Q: What surface of the target does the binder cover?

A: The target is an Abi family protein from Xanthomonas, possibly a single domain of it. Two helices of the minibinder cover a long, largely hydrophobic helical face, while the loop joining them meets a target loop. All structures and binding changes here are computed, not measured.

Q: The target sequence is: MTKTTFSKTAATPEQLLAKLRHAGLECSPAYEPTALAYLTCVGGYRLKGYWFHLIDPTSKKFPPGIRFEDIAARYEFDRNLRALTISAIDRLEVAIRTVMANYLSLKHSPTGF

The starting binder is: MTEEQKEALKAFLKAIEEEMYEVPEEIEKLKENLRERFSTNSSAAQRMLSDQESYADRALEAVQDYFHKKIEILNEIIES

In silico complex, binder last:
């Protein structure tokens, strides 16, 4: 199956990292394998949501001192926060269904539950 | 419903509400991890960190408000 593309030529993770570095994003050699893993496994398109507002639209550069690690940390934080809140809401939704089912059963059969 | 049945349902709802008290602690752990990972030498990174913590605070408030509204409605139905 041909995957949906959002550009004529998809950048490789290495090409994208080079573009980000050119724009001023810091990525040390020590962190580079991890950064490439994020670009490969999460994807540049998805990660872009965590950096594009940082780039000055005129200069096309990141503010000084922004590291790839900061972007990755922001992504991971958001992912974990969503998982936590979804889990909490799910527990409440189950409880609501249980209470409503019991209430309706008790209301229609006061002694039968 | 009998008064005993109403009290049992209210106790169940209270137990569910009390489980939500763990969520603020879990969020604080996430914030601590985030602080440890962010650059301290960049004002832009520190601004990002502040924004992310504020976002988490608003998310917690939204979840807590949702829970409290639902629990309040269920208690009113039980008492009706």
């Amino acid at each position: 199956m041909t995957k949906t593309t959002f550009s004529k030529t998809a950048a490789t993770p290495e090409q994208l990292l080079a573009k980000l570095r050119h724009a001023g994003l810091e990525c040390s050699p020590a962190y580079e394998p991890t950064a490439l893993a994020y670009l490969t496994c999460v994807g540049g398109y998805r990660l872009k949501g965590y950096w594009f507002h940082l780039i000055d639209p005129t200069s096309k550069k990141f503010p000084p001192g922004i590291r790839f690690e900061d972007i990755a940390a922001r992504y991971e934080f958001d992912r974990n926060l969503r998982a936590l809140t979804i889990s909490a809401i799910d527990r409440l939704e189950v409880a609501i269904r249980t209470v409503m089912a019991n209430y309706l059963s008790l209301k229609h059969s006061p002694t039968g539950f | 419903m009998t008064e005993e049945q109403k009290e049992a349902l209210k106790a169940f709802l209270k137990a569910i509400e009390e489980e939500m008290y763990e969520v603020p602690e879990e969020i604080e752990k996430l914030k601590e991890n985030l602080r440890e990972r962010f650059s301290t030498n960049s004002s832009a990174a520190q601004r990002m960190l502040s924004d992310q913590e504020s976002y988490a605070d608003r998310a917690l408030e939204a979840v807590q408000d949702y829970f409290h509204k639902k629990i309040e409605i269920l208690n009113e139905i039980i008492e009706s």

State how the combined binder mutations Leu9Ser, Arg37Glu, Ser42His and Ser80Asn alter the interaction.

A: The predicted interaction is diminished. His42 loses serine's hydrogen bond to the backbone of target Pro64, while Glu37 keeps arginine's contacts. The binder shifts, and the start of its first helix loses packing on target Leu106. No single mutation can be blamed, and the starting design remains the incumbent, the best so far.

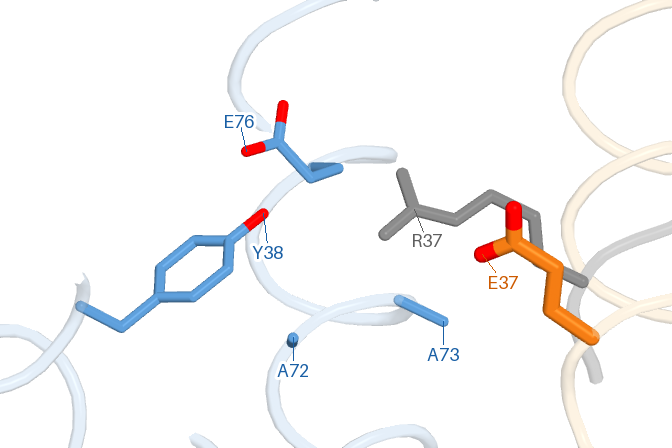
Arg37Glu, with the old side chain gray, the new one orange, and target Tyr38, Ala72, Ala73 and Glu76 blue. In every panel, a dashed line is a polar contact in that particular model; the discussion ignores those that don't recur across predictions.

Q: What does Leu74Tyr do to the binder's affinity?

A: Nothing meaningful; predicted affinity holds steady. In the second helix, tyrosine rests on target Ile96 and Met100 just as leucine does, so the extra bulk seems to add little. Leu74 stays.

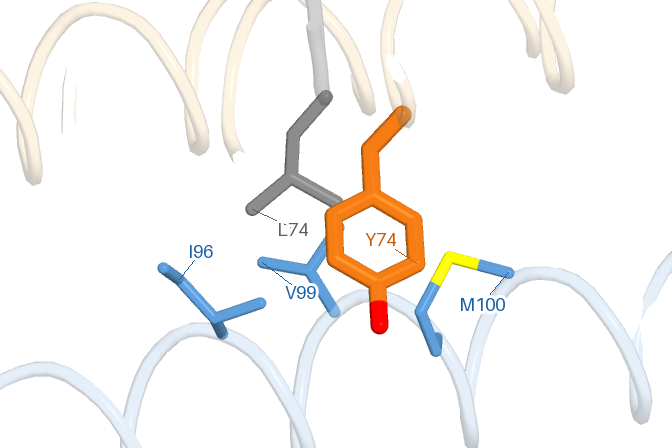
Leu74Tyr beside target Ile96, Val99 and Met100.

Q: Does Leu9Gln do anything to binding at all?

A: Not really, it is predicted to be neutral. This first-helix leucine only grazes target Asn102 and Leu106, and glutamine only grazes Val99 and Asn102, so there is probably little to lose. The incumbent stands.

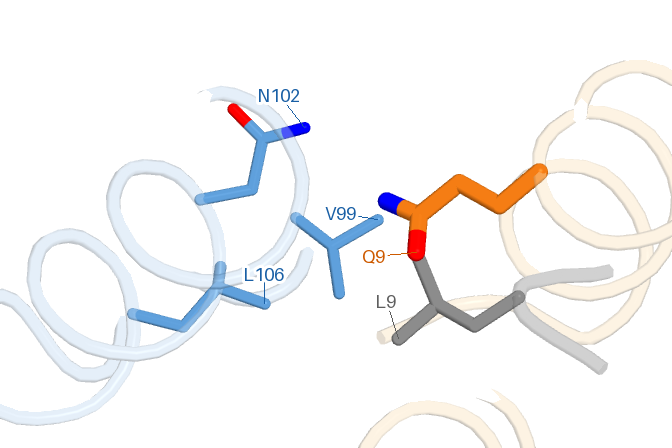
Leu9Gln near target Val99, Asn102 and Leu106.

Q: How would Phe38Trp change engagement with the target?

A: It weakens modelled engagement and is dropped. Phe38, in the binder's loop, lies against target Asp70 and Ala73. Tryptophan keeps only Ala73, and binder Ala44 loses target Ile66, suggesting that the larger ring fits this corner less well.

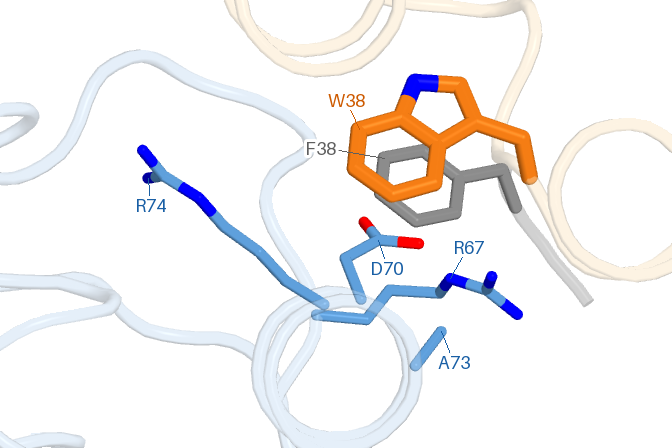
Phe38Trp among target Arg67, Asp70, Ala73 and Arg74.

Q: State how Leu30Val alters the interaction.

A: The computed interaction is diminished, so Leu30 stays. From the first helix, leucine reaches target Phe77, Asn80 and Leu81. The shorter valine misses Leu81, probably leaving this hydrophobic patch less well filled.

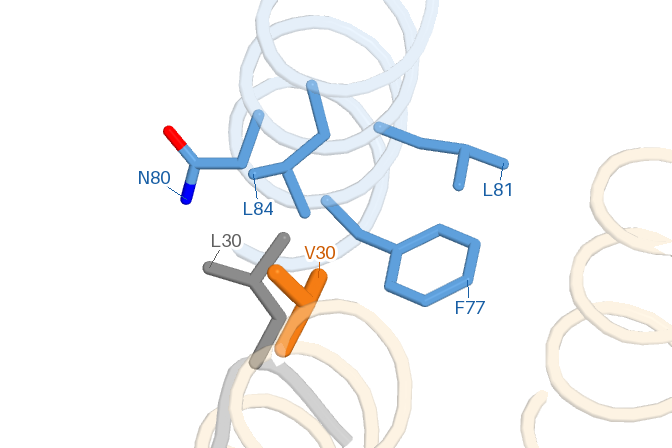
Leu30Val facing target Phe77, Asn80, Leu81 and Leu84.

Q: What does Ser42Ile do to affinity?

A: It lowers predicted affinity and is discarded. Isoleucine still touches target Gly65, but has no hydroxyl to bond with the backbone of Pro64. The earlier histidine also loses that bond, which may help hold the two loops together.

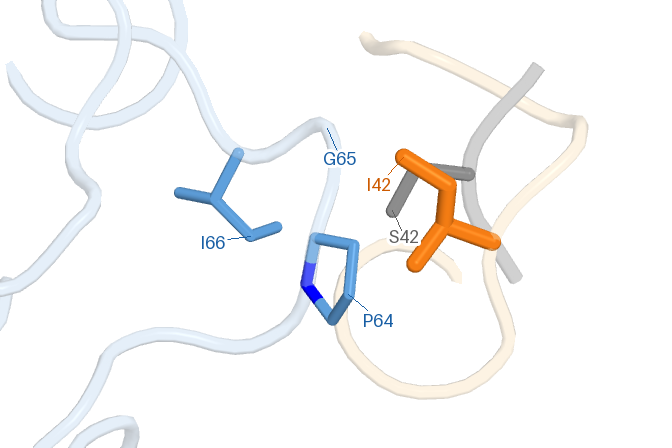
Ser42Ile beside target Pro64, Gly65 and Ile66.

Q: Does Phe67Trp affect binding at all?

A: Not appreciably, in the predictions. Tryptophan preserves the second helix's packing on target Ala88 and Leu92 and adds a hydrogen bond to the Ala88 backbone. That extra bond brings no evident benefit, and the incumbent stands.

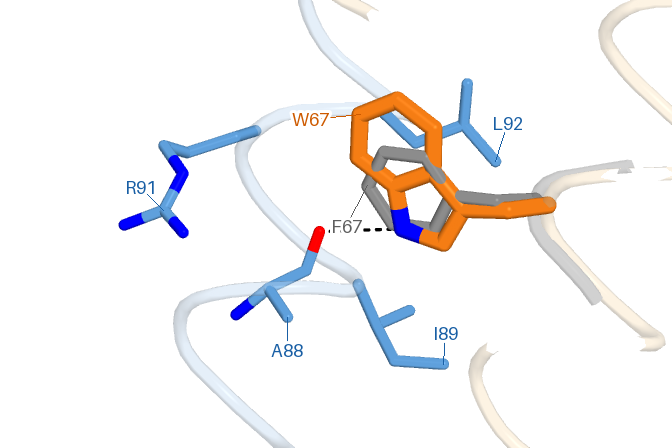
Phe67Trp with target Ala88, Ile89, Arg91 and Leu92.

Q: How would Glu26Asp, Ser39Asp, Gln52Asn and Ala56Lys together change engagement?

A: They greatly weaken predicted engagement and are dropped. In the incumbent, these positions meet target Leu84, Asp70, Arg74 and Phe77. The new design has no reliable modelled placement, so its contacts cannot be read. Crowding of Phe77 by lysine is plausible, but this design cannot single it out.

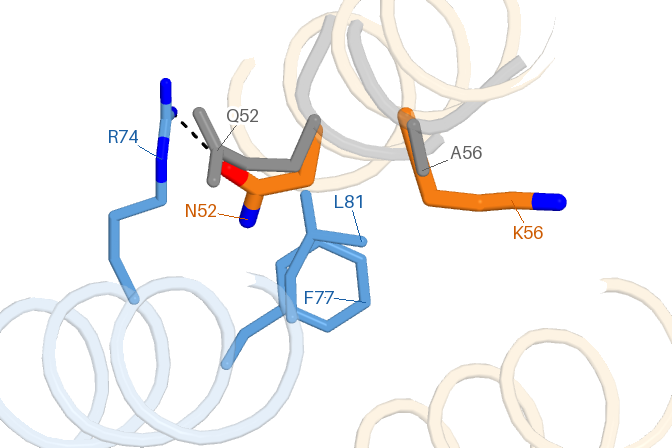
Gln52Asn and Ala56Lys near target Arg74, Phe77 and Leu81.

Q: State how Glu19His alters the interaction.

A: It leaves the predicted interaction essentially unaltered. Glu19, in the first helix, forms a salt bridge with target Arg91. Histidine instead hydrogen-bonds to that arginine and leans against it, apparently an even trade. Glu19 stays.

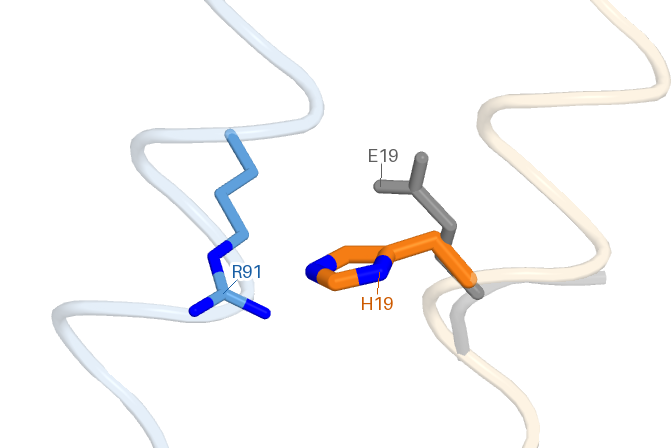
Glu19His beside target Arg91.

Q: What does Phe67His do to affinity?

A: Expected affinity holds steady. The smaller ring loses target Ala88 but keeps Leu92, and binder Ser80 gains a hydrogen bond to target Tyr103. With tryptophan also tolerated, ring size seems flexible here. The incumbent is unchanged.

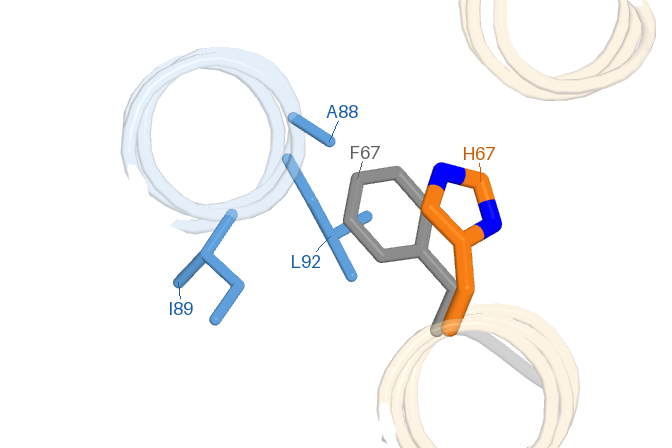
Phe67His with target Ala88, Ile89 and Leu92.

Q: Does Ala45Tyr do anything to binding?

A: Yes, it is predicted to weaken it greatly. Alanine, early in the second helix, just brushes target Ile66 and Asp70, whereas tyrosine presses on both, plus Leu54 and Arg74. However, binder Ser42 loses its bond to target Pro64, and binder Ile27 and Leu30 lose target Leu84 and Leu81, respectively. The ring may wedge the partners apart elsewhere, and it is not kept.

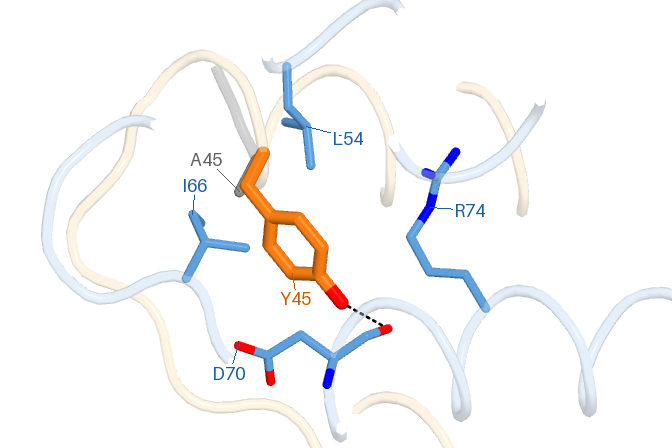
Ala45Tyr among target Leu54, Ile66, Asp70 and Arg74, with the old binder overlaid on the new pose.

Q: How would Ala56Asp change engagement?

A: It sharply weakens modelled engagement, so Ala56 stays. This second-helix alanine sits against target Phe77, and with aspartate the binder finds no dependable placement. Burying a larger, charged group against that ring is probably costly, which would also fit the earlier design containing Lys56.

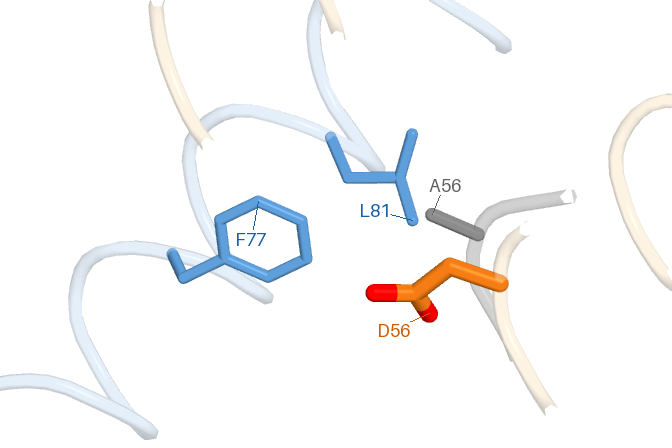
Ala56Asp facing target Phe77 and Leu81.

Q: State how Phe12Leu alters the interaction.

A: The predicted interaction is enhanced, and this design becomes the incumbent. Leucine keeps target Val99 but gives up Ala95, while nearby binder Leu9 now settles against target Asn102, Tyr103 and Leu106. The smaller side chain may let the first helix seat better, although binder Tyr66 and Lys70 lose target Leu92.

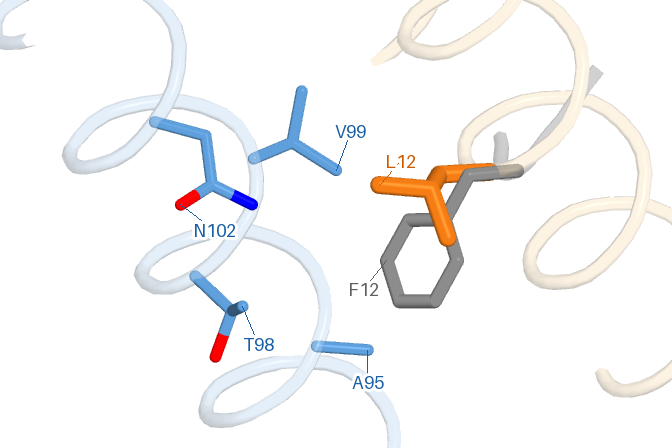
Phe12Leu near target Ala95, Thr98, Val99 and Asn102.

Q: What does Gln52Asp do to affinity?

A: It raises predicted affinity and joins Leu12 in the incumbent. In the second helix, aspartate retains packing on target Arg74 and Phe77 and replaces glutamine's hydrogen bond to Arg74 with a salt bridge. Pairing opposite charges probably explains the gain.

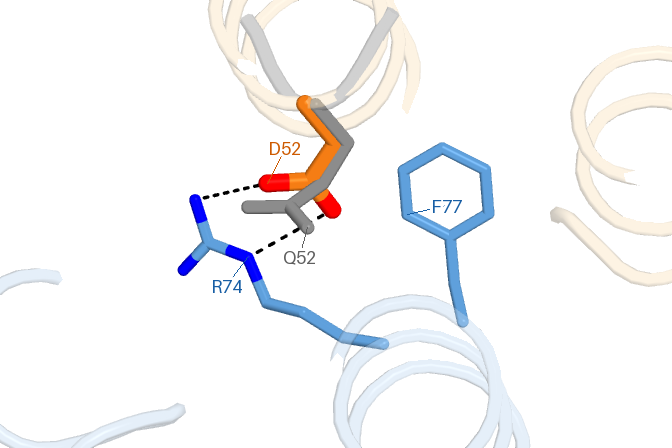
Gln52Asp beside target Arg74 and Phe77.

Q: Does Arg37Ala change binding at all?

A: Not really, it is computed to be neutral. At the end of the first helix, alanine loses contact with target Ala73 but keeps the hydrogen bond to Arg67. That bond uses the binder's backbone, which probably makes the side chain dispensable. The incumbent stands.

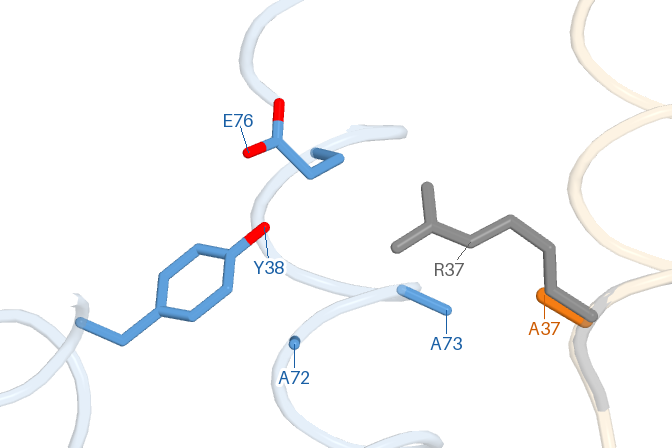
Arg37Ala near target Tyr38, Ala72, Ala73 and Glu76.

Q: How would Ala15Trp, Arg37Ala, Ala45Asn and Phe67Tyr together change engagement?

A: They strengthen predicted engagement, and all are carried forward. The incumbent's Phe67 touches target Ile89, Leu92, Glu93 and Ile96; tyrosine instead rests on Ala88 and Leu92 and hydrogen-bonds to the Ala88 backbone. Trp15 only skims target Ala95, Asn45 brushes Ile66 and Asp70 as alanine does, and Ala37 keeps its backbone bond. The binder shifts, bringing its Glu4 and Gln5 to target Tyr103 while losing contacts with Leu106. No single mutation can take the credit, especially as Trp67 makes the same Ala88 bond without a gain.

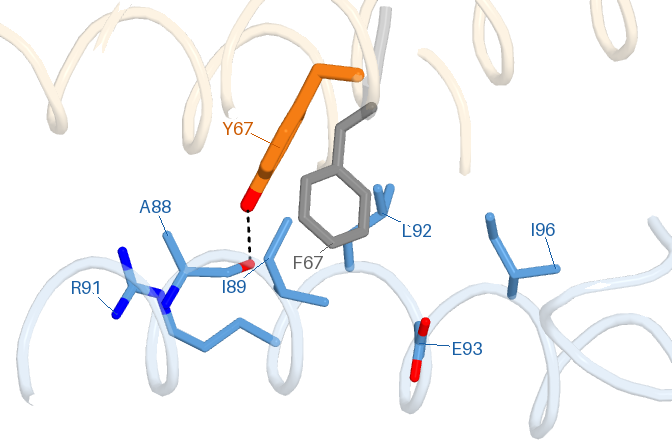
Phe67Tyr among target Ala88, Ile89, Arg91, Leu92, Glu93 and Ile96.

Q: Which design is best overall?

A: This one, carrying Phe12Leu, Ala15Trp, Arg37Ala, Ala45Asn, Gln52Asp and Phe67Tyr. It is predicted to bind far better than the start, with a confidently modelled interface.

Its sequence is: MTEEQKEALKALLKWIEEEMYEVPEEIEKLKENLREAFSTNSSANQRMLSDDESYADRALEAVQDYYHKKIEILNEIIES

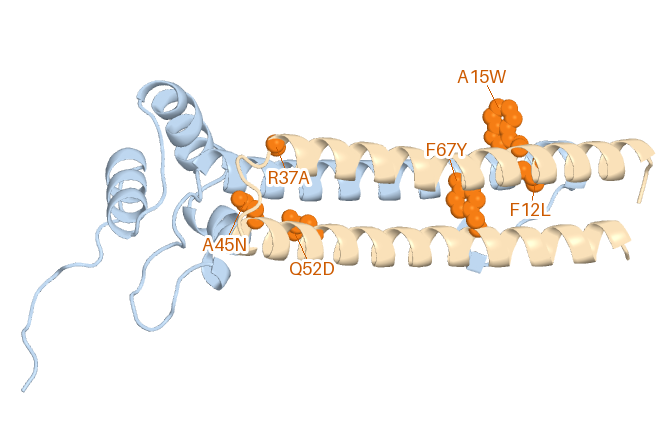
The final complex, with the target pale blue, the binder pale orange and the side chains that differ from the start as orange spheres.

Q: What does this target want from a binder?

A: The predictions favor close hydrophobic packing around target Phe77 and Leu81, with leucine's reach at binder position 30 and a small, nonpolar alanine at 56. They favor aspartate at binder 52 to pair with target Arg74, and leucine over phenylalanine at 12, by target Val99. In the binder's loop, they prefer Phe38 and Ser42. Binder position 67 accepts various aromatic rings against target Leu92, 19 accepts glutamate or histidine opposite target Arg91, and 37 contributes mainly its backbone.

They disfavor charge at binder 56, a bulky ring at 45, tryptophan at 38, valine at 30 and isoleucine at 42. Added contacts do not by themselves improve predicted binding, particularly when they cost contacts elsewhere.